# Mutating a minibinder against a DUF433 domain-containing protein

The target is a bacterial DUF433 domain-containing protein: MGARQSTAEAVLSCVEQTQVQRTEHPHIVRIPGVCGGEPVIENTRISVRLIAGYYKAGMTVEEILRDYPHLAAAAVYDAISYYIDHQAEIEALIEANRIEHVLQRTGLQLGKDGIISRPNQA

The starting binder has 67 residues: QKYYDLGMTPEEALKAILKVLEKRGKKNSFSSKDLRSAMKEFLKENPQYKGAMEDARMSFSSVFDSQ

Predicted complex (target, then binder):
Amino acid sequence: MGARQSTAEAVLSCVEQTQVQRTEHPHIVRIPGVCGGEPVIENTRISVRLIAGYYKAGMTVEEILRDYPHLAAAAVYDAISYYIDHQAEIEALIEANRIEHVLQRTGLQLGKDGIISRPNQA
Amino acid sequence: QKYYDLGMTPEEALKAILKVLEKRGKKNSFSSKDLRSAMKEFLKENPQYKGAMEDARMSFSSVFDSQ
């Protein structure tokens, strides 16, 4: 279904309706359909939830930037600040993306030994 | 910039990793070593997804980093 990309006139008309939703944090936006509308660092696919996870695990901004050298340090700090300002929202996103819920949605299950398996395949 | 093709959710990343394992003669069970190996293999062909794979690994650390 690449026809949407090939209809340039319709696409140009829709670009003005990209629906980038700016937040009160200058580096953090939401875009319907991108990461399910989760807050992300603008112009990237890096979600606040991802950065918050690193932060909660005790990583410094410098350590995070080693894995994401294309990010500005200010954007990483802003994502952490957004998490702190919206902690309930981001914690709910983290919970919804826990492995147990994701596996259930993909038809898999987590065993007590940490091994992923298909349910009831025996 | 077009945001419509941004990123891979943790679920999508896991599915991509599982497809790598299925091609290897997949089983009904997948260990943490299987998942880490498949992630490394996927990233050799798709280095632009390093961030998405780290998001998945962190989101699913109980599975990726267990023995």

All structures and outcomes here are computed predictions, and none has been tested in the lab.

## Design 1: M58H

M58, in the binder's third helix, lies against target L50 and Y54. With histidine there, predicted binding is about the same, so the starting design remains the current lead.

H58 keeps the L50 contact and exchanges Y54 for target Y68, to which it hydrogen bonds. The new polar interaction may roughly repay the loss of methionine's hydrophobic contact.

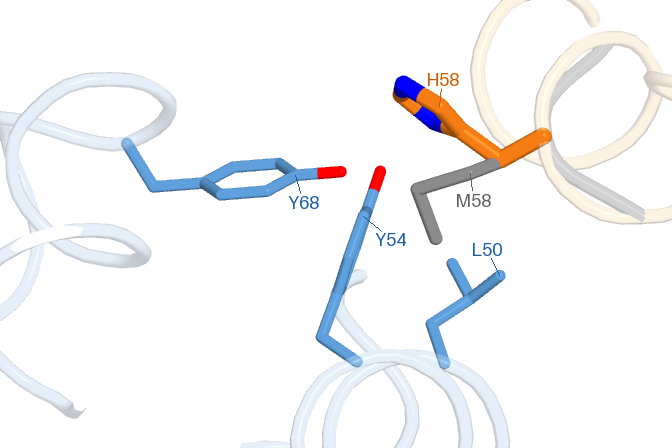
M58H near target L50, Y54 and Y68, with the old side chain in gray, the new one in orange and target residues in blue. In every panel, a dashed line is a polar contact in that particular model; the description keeps to bonds found in a majority of the models.

## Design 2: L6P

L6 sits in the binder's N-terminal loop and rests on target V34. The proline variant is predicted to bind more tightly and becomes the current lead.

P6 only grazes target R45, but the backbone of binder G51, in the third helix, gains a hydrogen bond to that arginine. Proline restricts backbone rotation, so the benefit may come from a loop shape that seats the binder better.

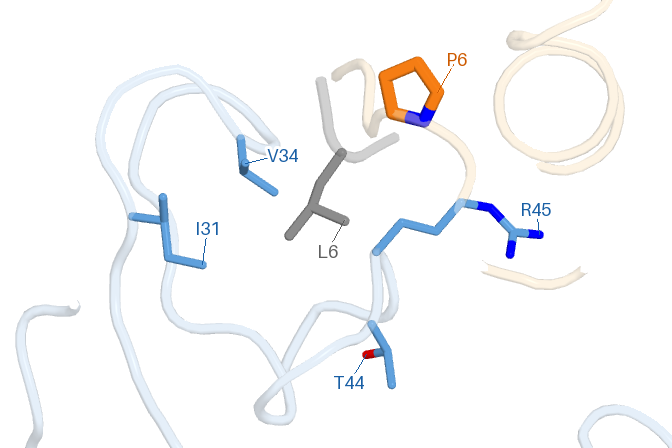
L6P with target I31, V34, T44 and R45.

## Design 3: E22D

E22, in the binder's first helix, forms a salt bridge with target R118. Aspartate keeps the charge on a side chain one carbon shorter. This design is predicted to bind more weakly, and E22 stays.

The salt bridge survives. Elsewhere, binder E11 gains packing against target R105, while binder V63 loses touch with target L110. Reaching R118 with a shorter acid may pull the interface into a less favorable position.

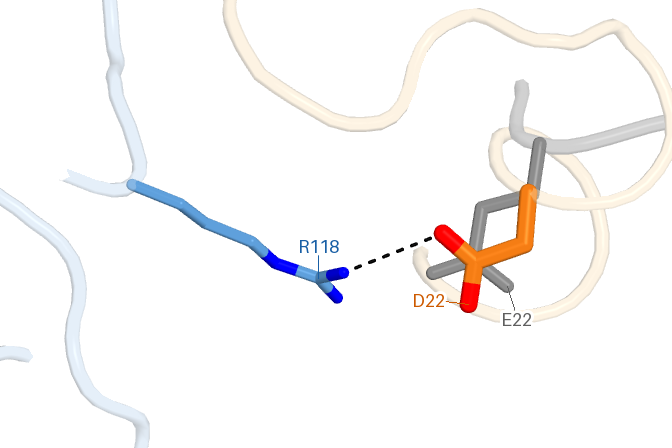
E22D beside target R118.

## Design 4: D5P

Binder D5, next to the new proline, lies against target R45 and forms a salt bridge with it. With a proline here too, the binder is predicted to bind more tightly, making D5P/L6P the current lead.

P5 has no consistent contact with the target, and binder V63 comes away from target L110, so the contacts don't explain the gain. Consecutive prolines may stiffen the loop enough to outweigh the lost salt bridge.

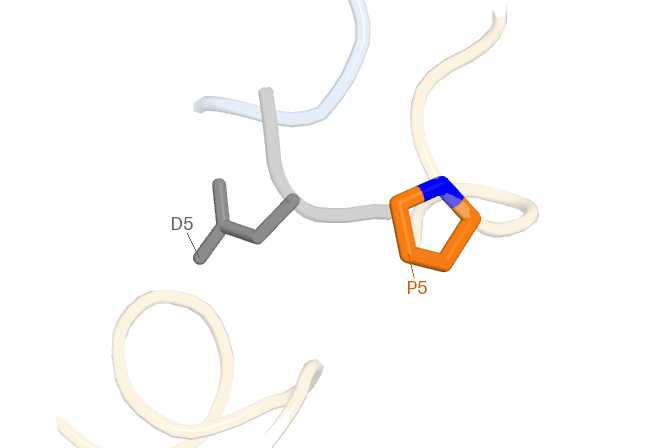
D5P, with the old binder overlaid on the new pose and no target residue near enough to draw.

## Design 5: T9I

T9 comes just before the binder's first helix and touches target G36. Isoleucine is also branched, but larger and without a hydroxyl. The design is predicted to bind far more weakly and is dropped.

It has no reliable docked position, so its contacts can't be interpreted. Threonine often caps the start of a helix, and isoleucine may remove such a cap or crowd the target loop.

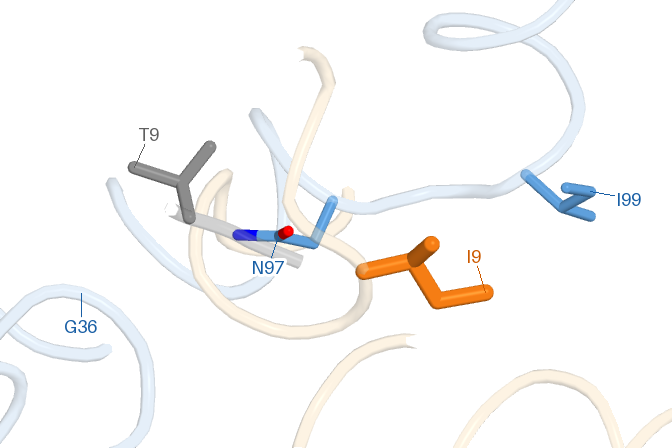
T9I overlaid on the earlier design's pose, with target G36, N97 and I99.

## Design 6: F30I

Binder loop residue F30 leans on target I116, in a strand, and their backbones share a hydrogen bond. With isoleucine the binder is predicted to bind more tightly, and the current lead becomes D5P/L6P/F30I.

I30 keeps both interactions, and binder S29 adds its own backbone hydrogen bond with I116. Binder N28 now touches target S117 and swaps its backbone-to-backbone bond with target R118 for a different hydrogen bond to that backbone. Beta-branched residues favor extended conformations, which probably helps this loop line up along the strand.

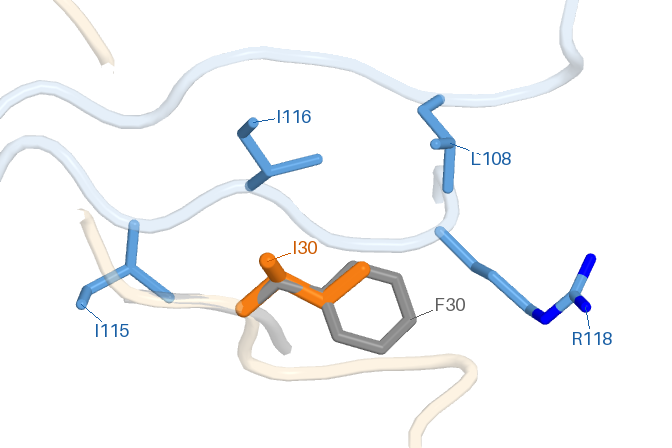
F30I with target L108, I115, I116 and R118.

## Design 7: G51A

Binder G51 hydrogen bonds to target R45 through its backbone, and alanine adds a methyl group at this spot. The result is predicted to bind far more weakly, so glycine stays.

A51 touches R45, but the hydrogen bond is gone. Alanine usually suits a helix better than glycine does, yet here its methyl seems to block the arginine's approach to the backbone.

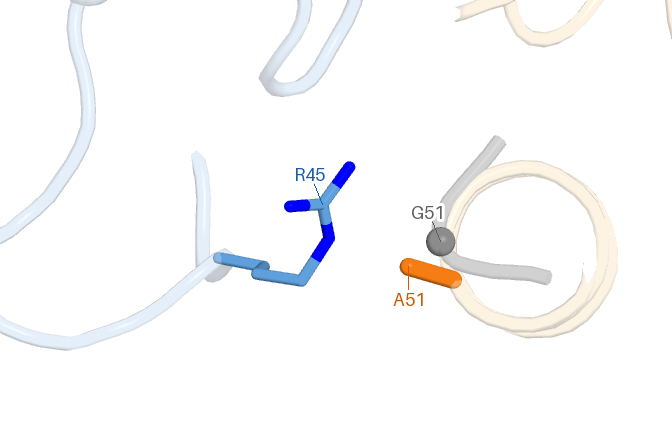
G51A beside target R45.

## Design 8: P10K

P10, at the start of the binder's first helix, sits against target C35. Lysine brings a long, flexible, positive side chain. This variant is predicted to bind much more weakly and is set aside.

No dependable binding pose emerges. Proline fits well in the first turn of a helix, so losing its shape and its C35 contact are plausible causes.

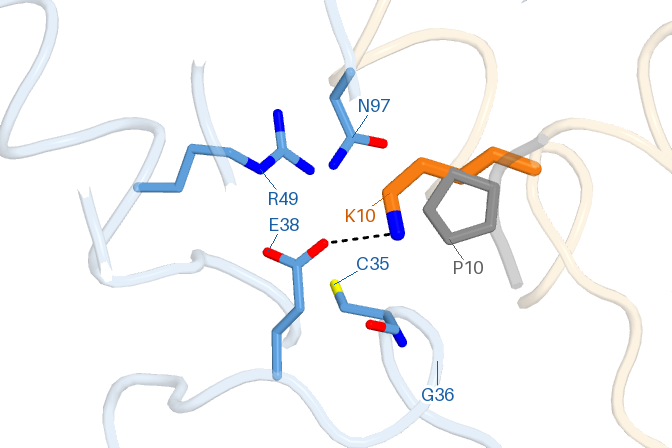
P10K with target C35, G36, E38, R49 and N97.

## Design 9: P10E

The same binder proline, still against target C35, now becomes a negatively charged glutamate. The design is again predicted to bind far more weakly, and P10 is retained.

E10 forms a salt bridge with target R49 but also sits near the like-charged target E38. Since both charges fare badly, the loss of the compact, rigid ring is a likelier common cause than electrostatics.

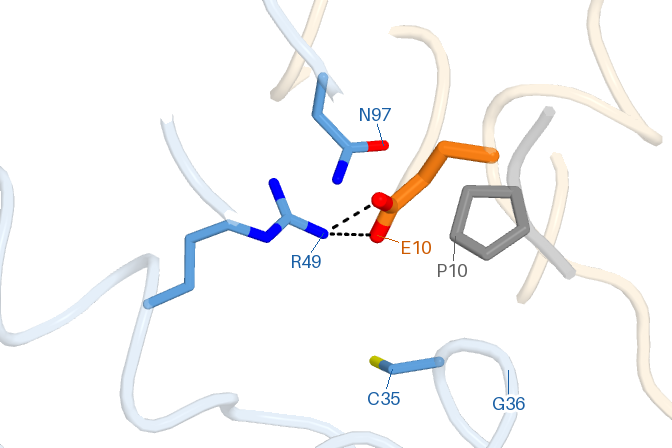
P10E with target C35, G36, R49 and N97.

## Design 10: M58W

In the current lead, binder M58 contacts target R45 and L50. With tryptophan in its place, the binder is predicted to bind more weakly, so methionine stays.

W58 keeps L50 and touches target I46 instead of R45. Histidine was tolerated in the starting design, which suggests that the trouble is tryptophan's bulk more than the presence of a ring.

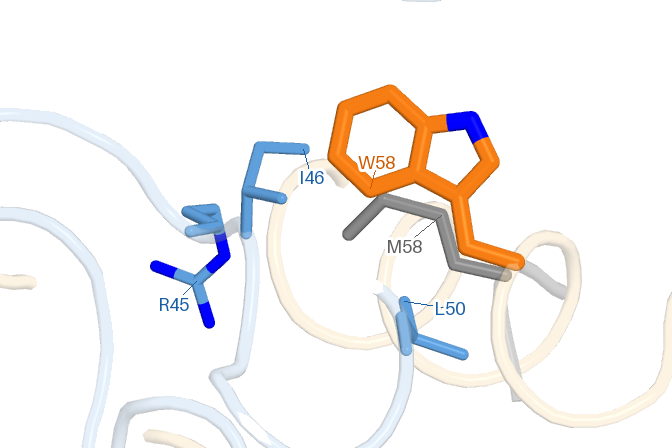
M58W with target R45, I46 and L50.

## Design 11: G51M

Binder G51, whose backbone bonds to target R45, now receives a long, flexible side chain. The methionine variant is predicted to bind far more weakly and is not kept.

Like alanine, M51 touches R45 without the hydrogen bond. The backbone of binder K27 also loses its bond to target R118. A small and a large side chain give the same result, so this position probably needs to have none.

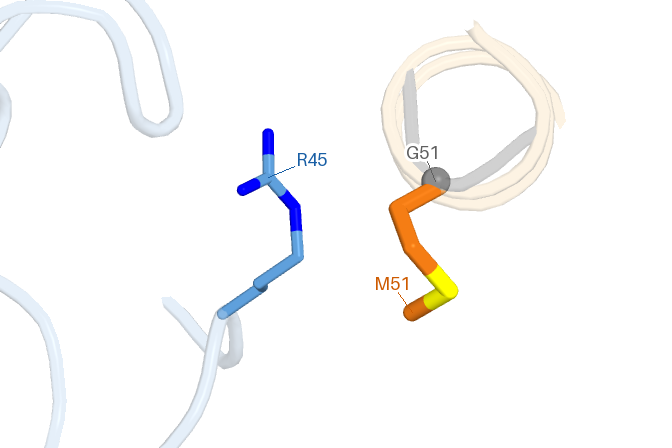
G51M beside target R45, with the old binder overlaid on the new pose.

## Design 12: K27Y

Binder loop residue K27 makes a backbone hydrogen bond to target R118. Changing it to tyrosine leaves predicted binding essentially unchanged, and the current lead stands.

Y27 makes the same bond. Because the interaction uses the binder's main chain, the side chain likely matters little.

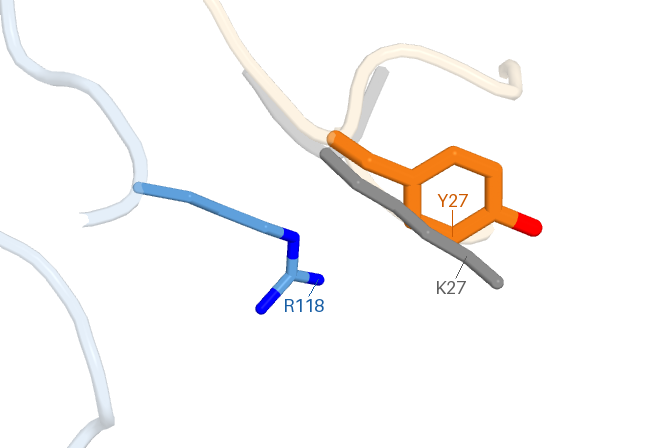
K27Y beside target R118.

## Design 13: K2R

K2, near the binder's N-terminus, only brushes target Q19, and arginine preserves its charge. The design is predicted to bind about as tightly as the current lead and is not carried forward.

R2 finds no lasting partner, as might be expected at the edge of an interface. The bond from binder K27 to target R118 disappears without evident cost, suggesting that it is dispensable.

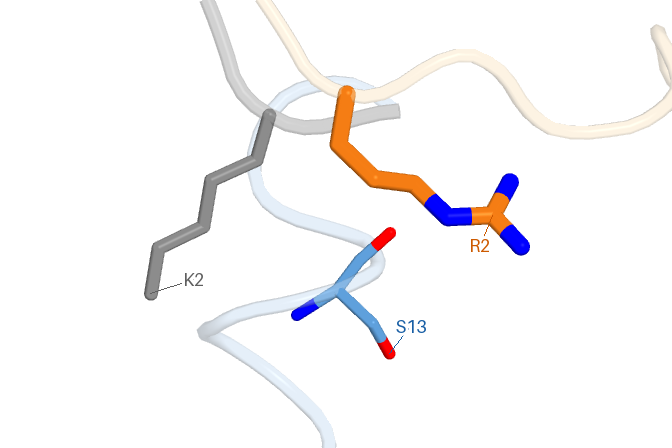
K2R near target S13, with the old binder overlaid on the new pose.

## Design 14: D55V

In the current lead, D55 of the binder's third helix touches target C35, hydrogen bonds to its backbone and forms a salt bridge with target R45. With valine, the binder is predicted to bind far more weakly, so aspartate stays.

The binder shifts, placing V55 against target L50 and Y68. Binder E11 trades its salt bridge with target R105 for one with R49, and binder E12 pairs with target R45. Binder P10 leaves C35, and binder K27 loses its bond to target R118. Valine can make neither of aspartate's polar interactions, which probably hold the pose in place, and the new salt bridges don't appear to compensate.

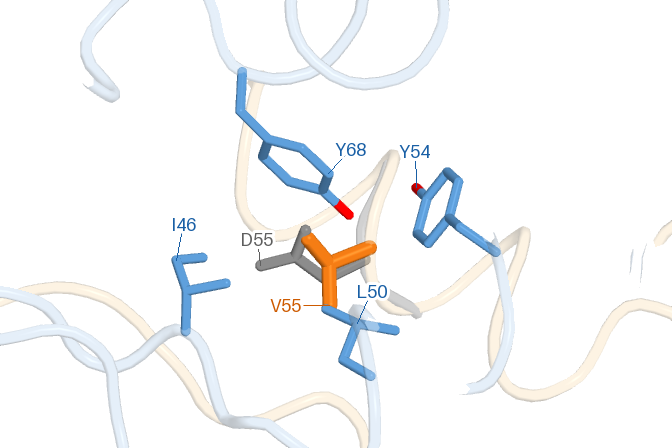
D55V with target I46, L50, Y54 and Y68, the old binder overlaid on the new pose.

## Design 15: N28D

Binder N28 lies against target S117 and R118 and hydrogen bonds to the R118 backbone. Aspartate has nearly the same shape with a negative charge. Predicted binding is comparable, and N28 is kept.

D28 preserves those contacts and adds a hydrogen bond to target Q121. That residue is near the chain's end and may be mobile and well solvated, making the bond worth little.

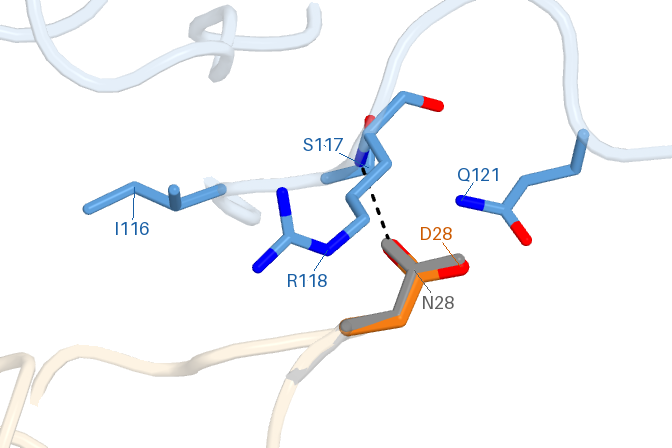
N28D with target I116, S117, R118 and Q121.

## Design 16: S66R

S66, near the binder's C-terminus, has no regular contact with the target. Arginine here makes no real difference to predicted binding, so the current lead is unchanged.

R66 reaches target G114, but the cost of ordering a long side chain on a tail may cancel what the contact offers.

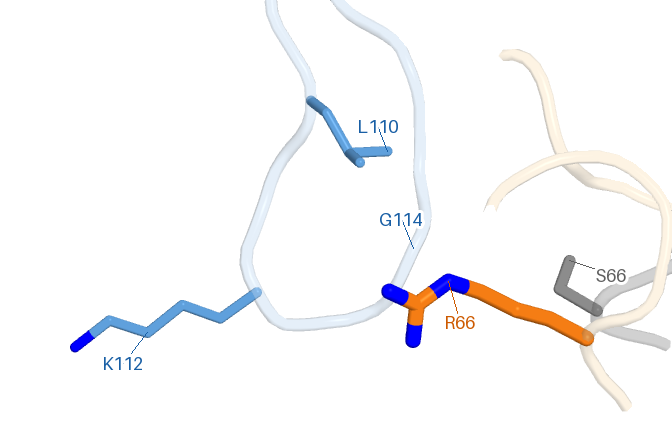
S66R with target L110, K112 and G114.

## Design 17: A52S

A52, in the binder's third helix, makes glancing contact with target R45, and serine adds a hydroxyl. The two versions are predicted to bind about equally, and alanine stays.

S52 skims target G33 and R45 without gaining a hydrogen bond. Unlike its neighbor G51, this position seems to have room for a small change.

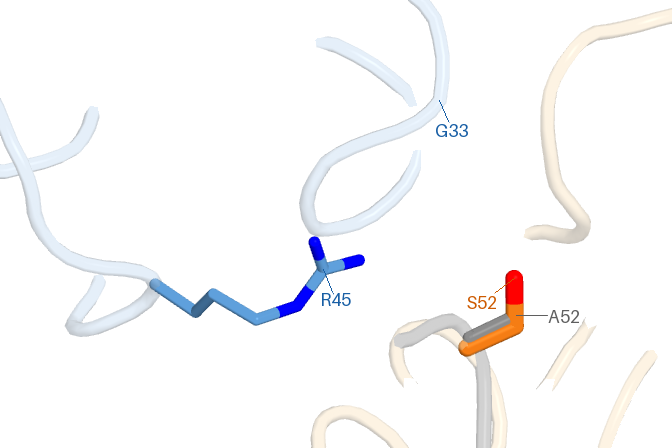
A52S with target G33 and R45.

## Design 18: E54S

E54, in the same binder helix, lightly contacts target R45. The serine variant is predicted to bind more weakly and is dropped.

S54 has no persistent target contact. The bond from binder K27 to target R118 also goes, although K2R lost it without penalty. More likely, glutamate helps by attracting R45 from a distance, or by supporting the helix better than serine does.

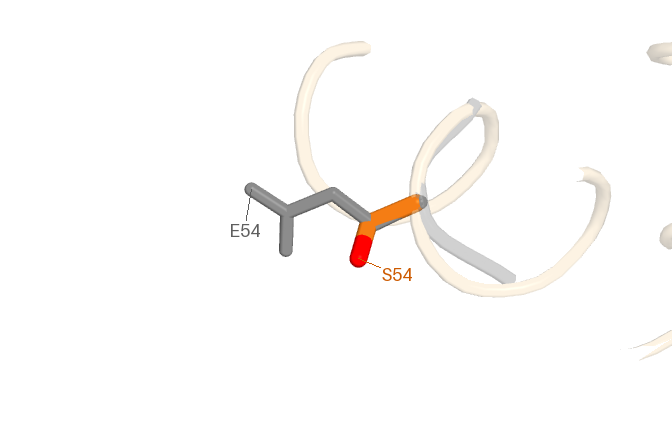
E54S, with the old binder overlaid on the new pose and no target residue near enough to draw.

## Design 19: I30Y

Binder I30 rests on target I116 and pairs with its backbone. Tyrosine returns an aromatic ring to this position. The design is predicted to bind more weakly, so isoleucine remains.

Y30 keeps both I116 interactions and also reaches target L108. However, binder S29 loses its bond with I116, and binder N28 loses its contact with target S117 and its bond to the R118 backbone. These are the interactions that arrived with F30I, supporting the idea that isoleucine aligns the loop better than either aromatic residue.

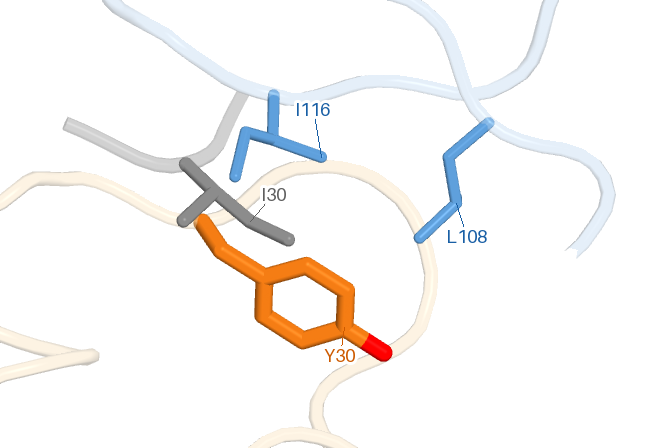
I30Y with target L108 and I116.

## The resulting binder

The best design overall is D5P/L6P/F30I, which is predicted to bind far more tightly than the starting binder and has a confidently modelled interface.

Its sequence is: QKYYPPGMTPEEALKAILKVLEKRGKKNSISSKDLRSAMKEFLKENPQYKGAMEDARMSFSSVFDSQ

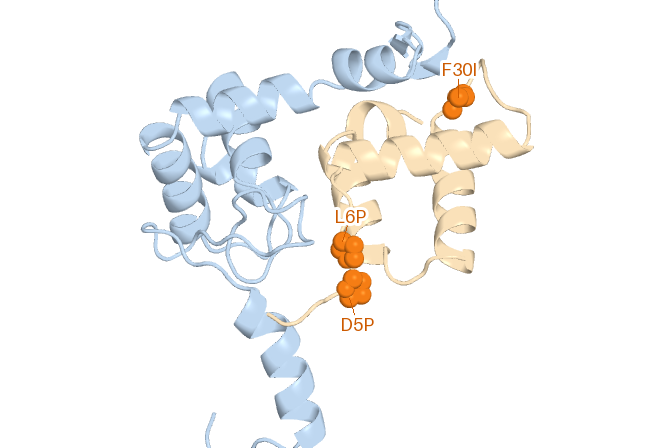
The final complex, with the target in pale blue, the binder in pale orange and the D5P/L6P/F30I side chains as orange spheres.

## What this target wants from a binder

Around target C35 and R45, the predictions favor a precise fit: proline at binder position 10, threonine at 9, glycine at 51 to leave the backbone accessible, and aspartate at 55 to engage both target residues. Glutamate is preferred to serine at 54, and position 58 suits a medium-sized side chain such as methionine against target L50. Prolines at 5 and 6 are favored despite making little contact, probably because they shape the loop.

Along target I116 to R118, the predictions favor backbone hydrogen bonding from binder residues 28 to 30, with isoleucine at 30. Glutamate does better than aspartate at binder position 22. The modelled interface also has hydrophobic contacts from binder L18, F60 and V63 to the target patch of I99, V102, L108, L110 and I116, plus a salt bridge from binder E11 to target R105, although none of these positions was mutated.

The changes to avoid in the binder are a side chain at 51, a charged residue at 10, hydrophobic replacements like those tried at 9 and 55, tryptophan at 58 and aromatics at 30. Positions 2, 27, 28, 52 and 66 tolerate the substitutions tried, but the extra contacts some of them make bring no predicted gain in binding.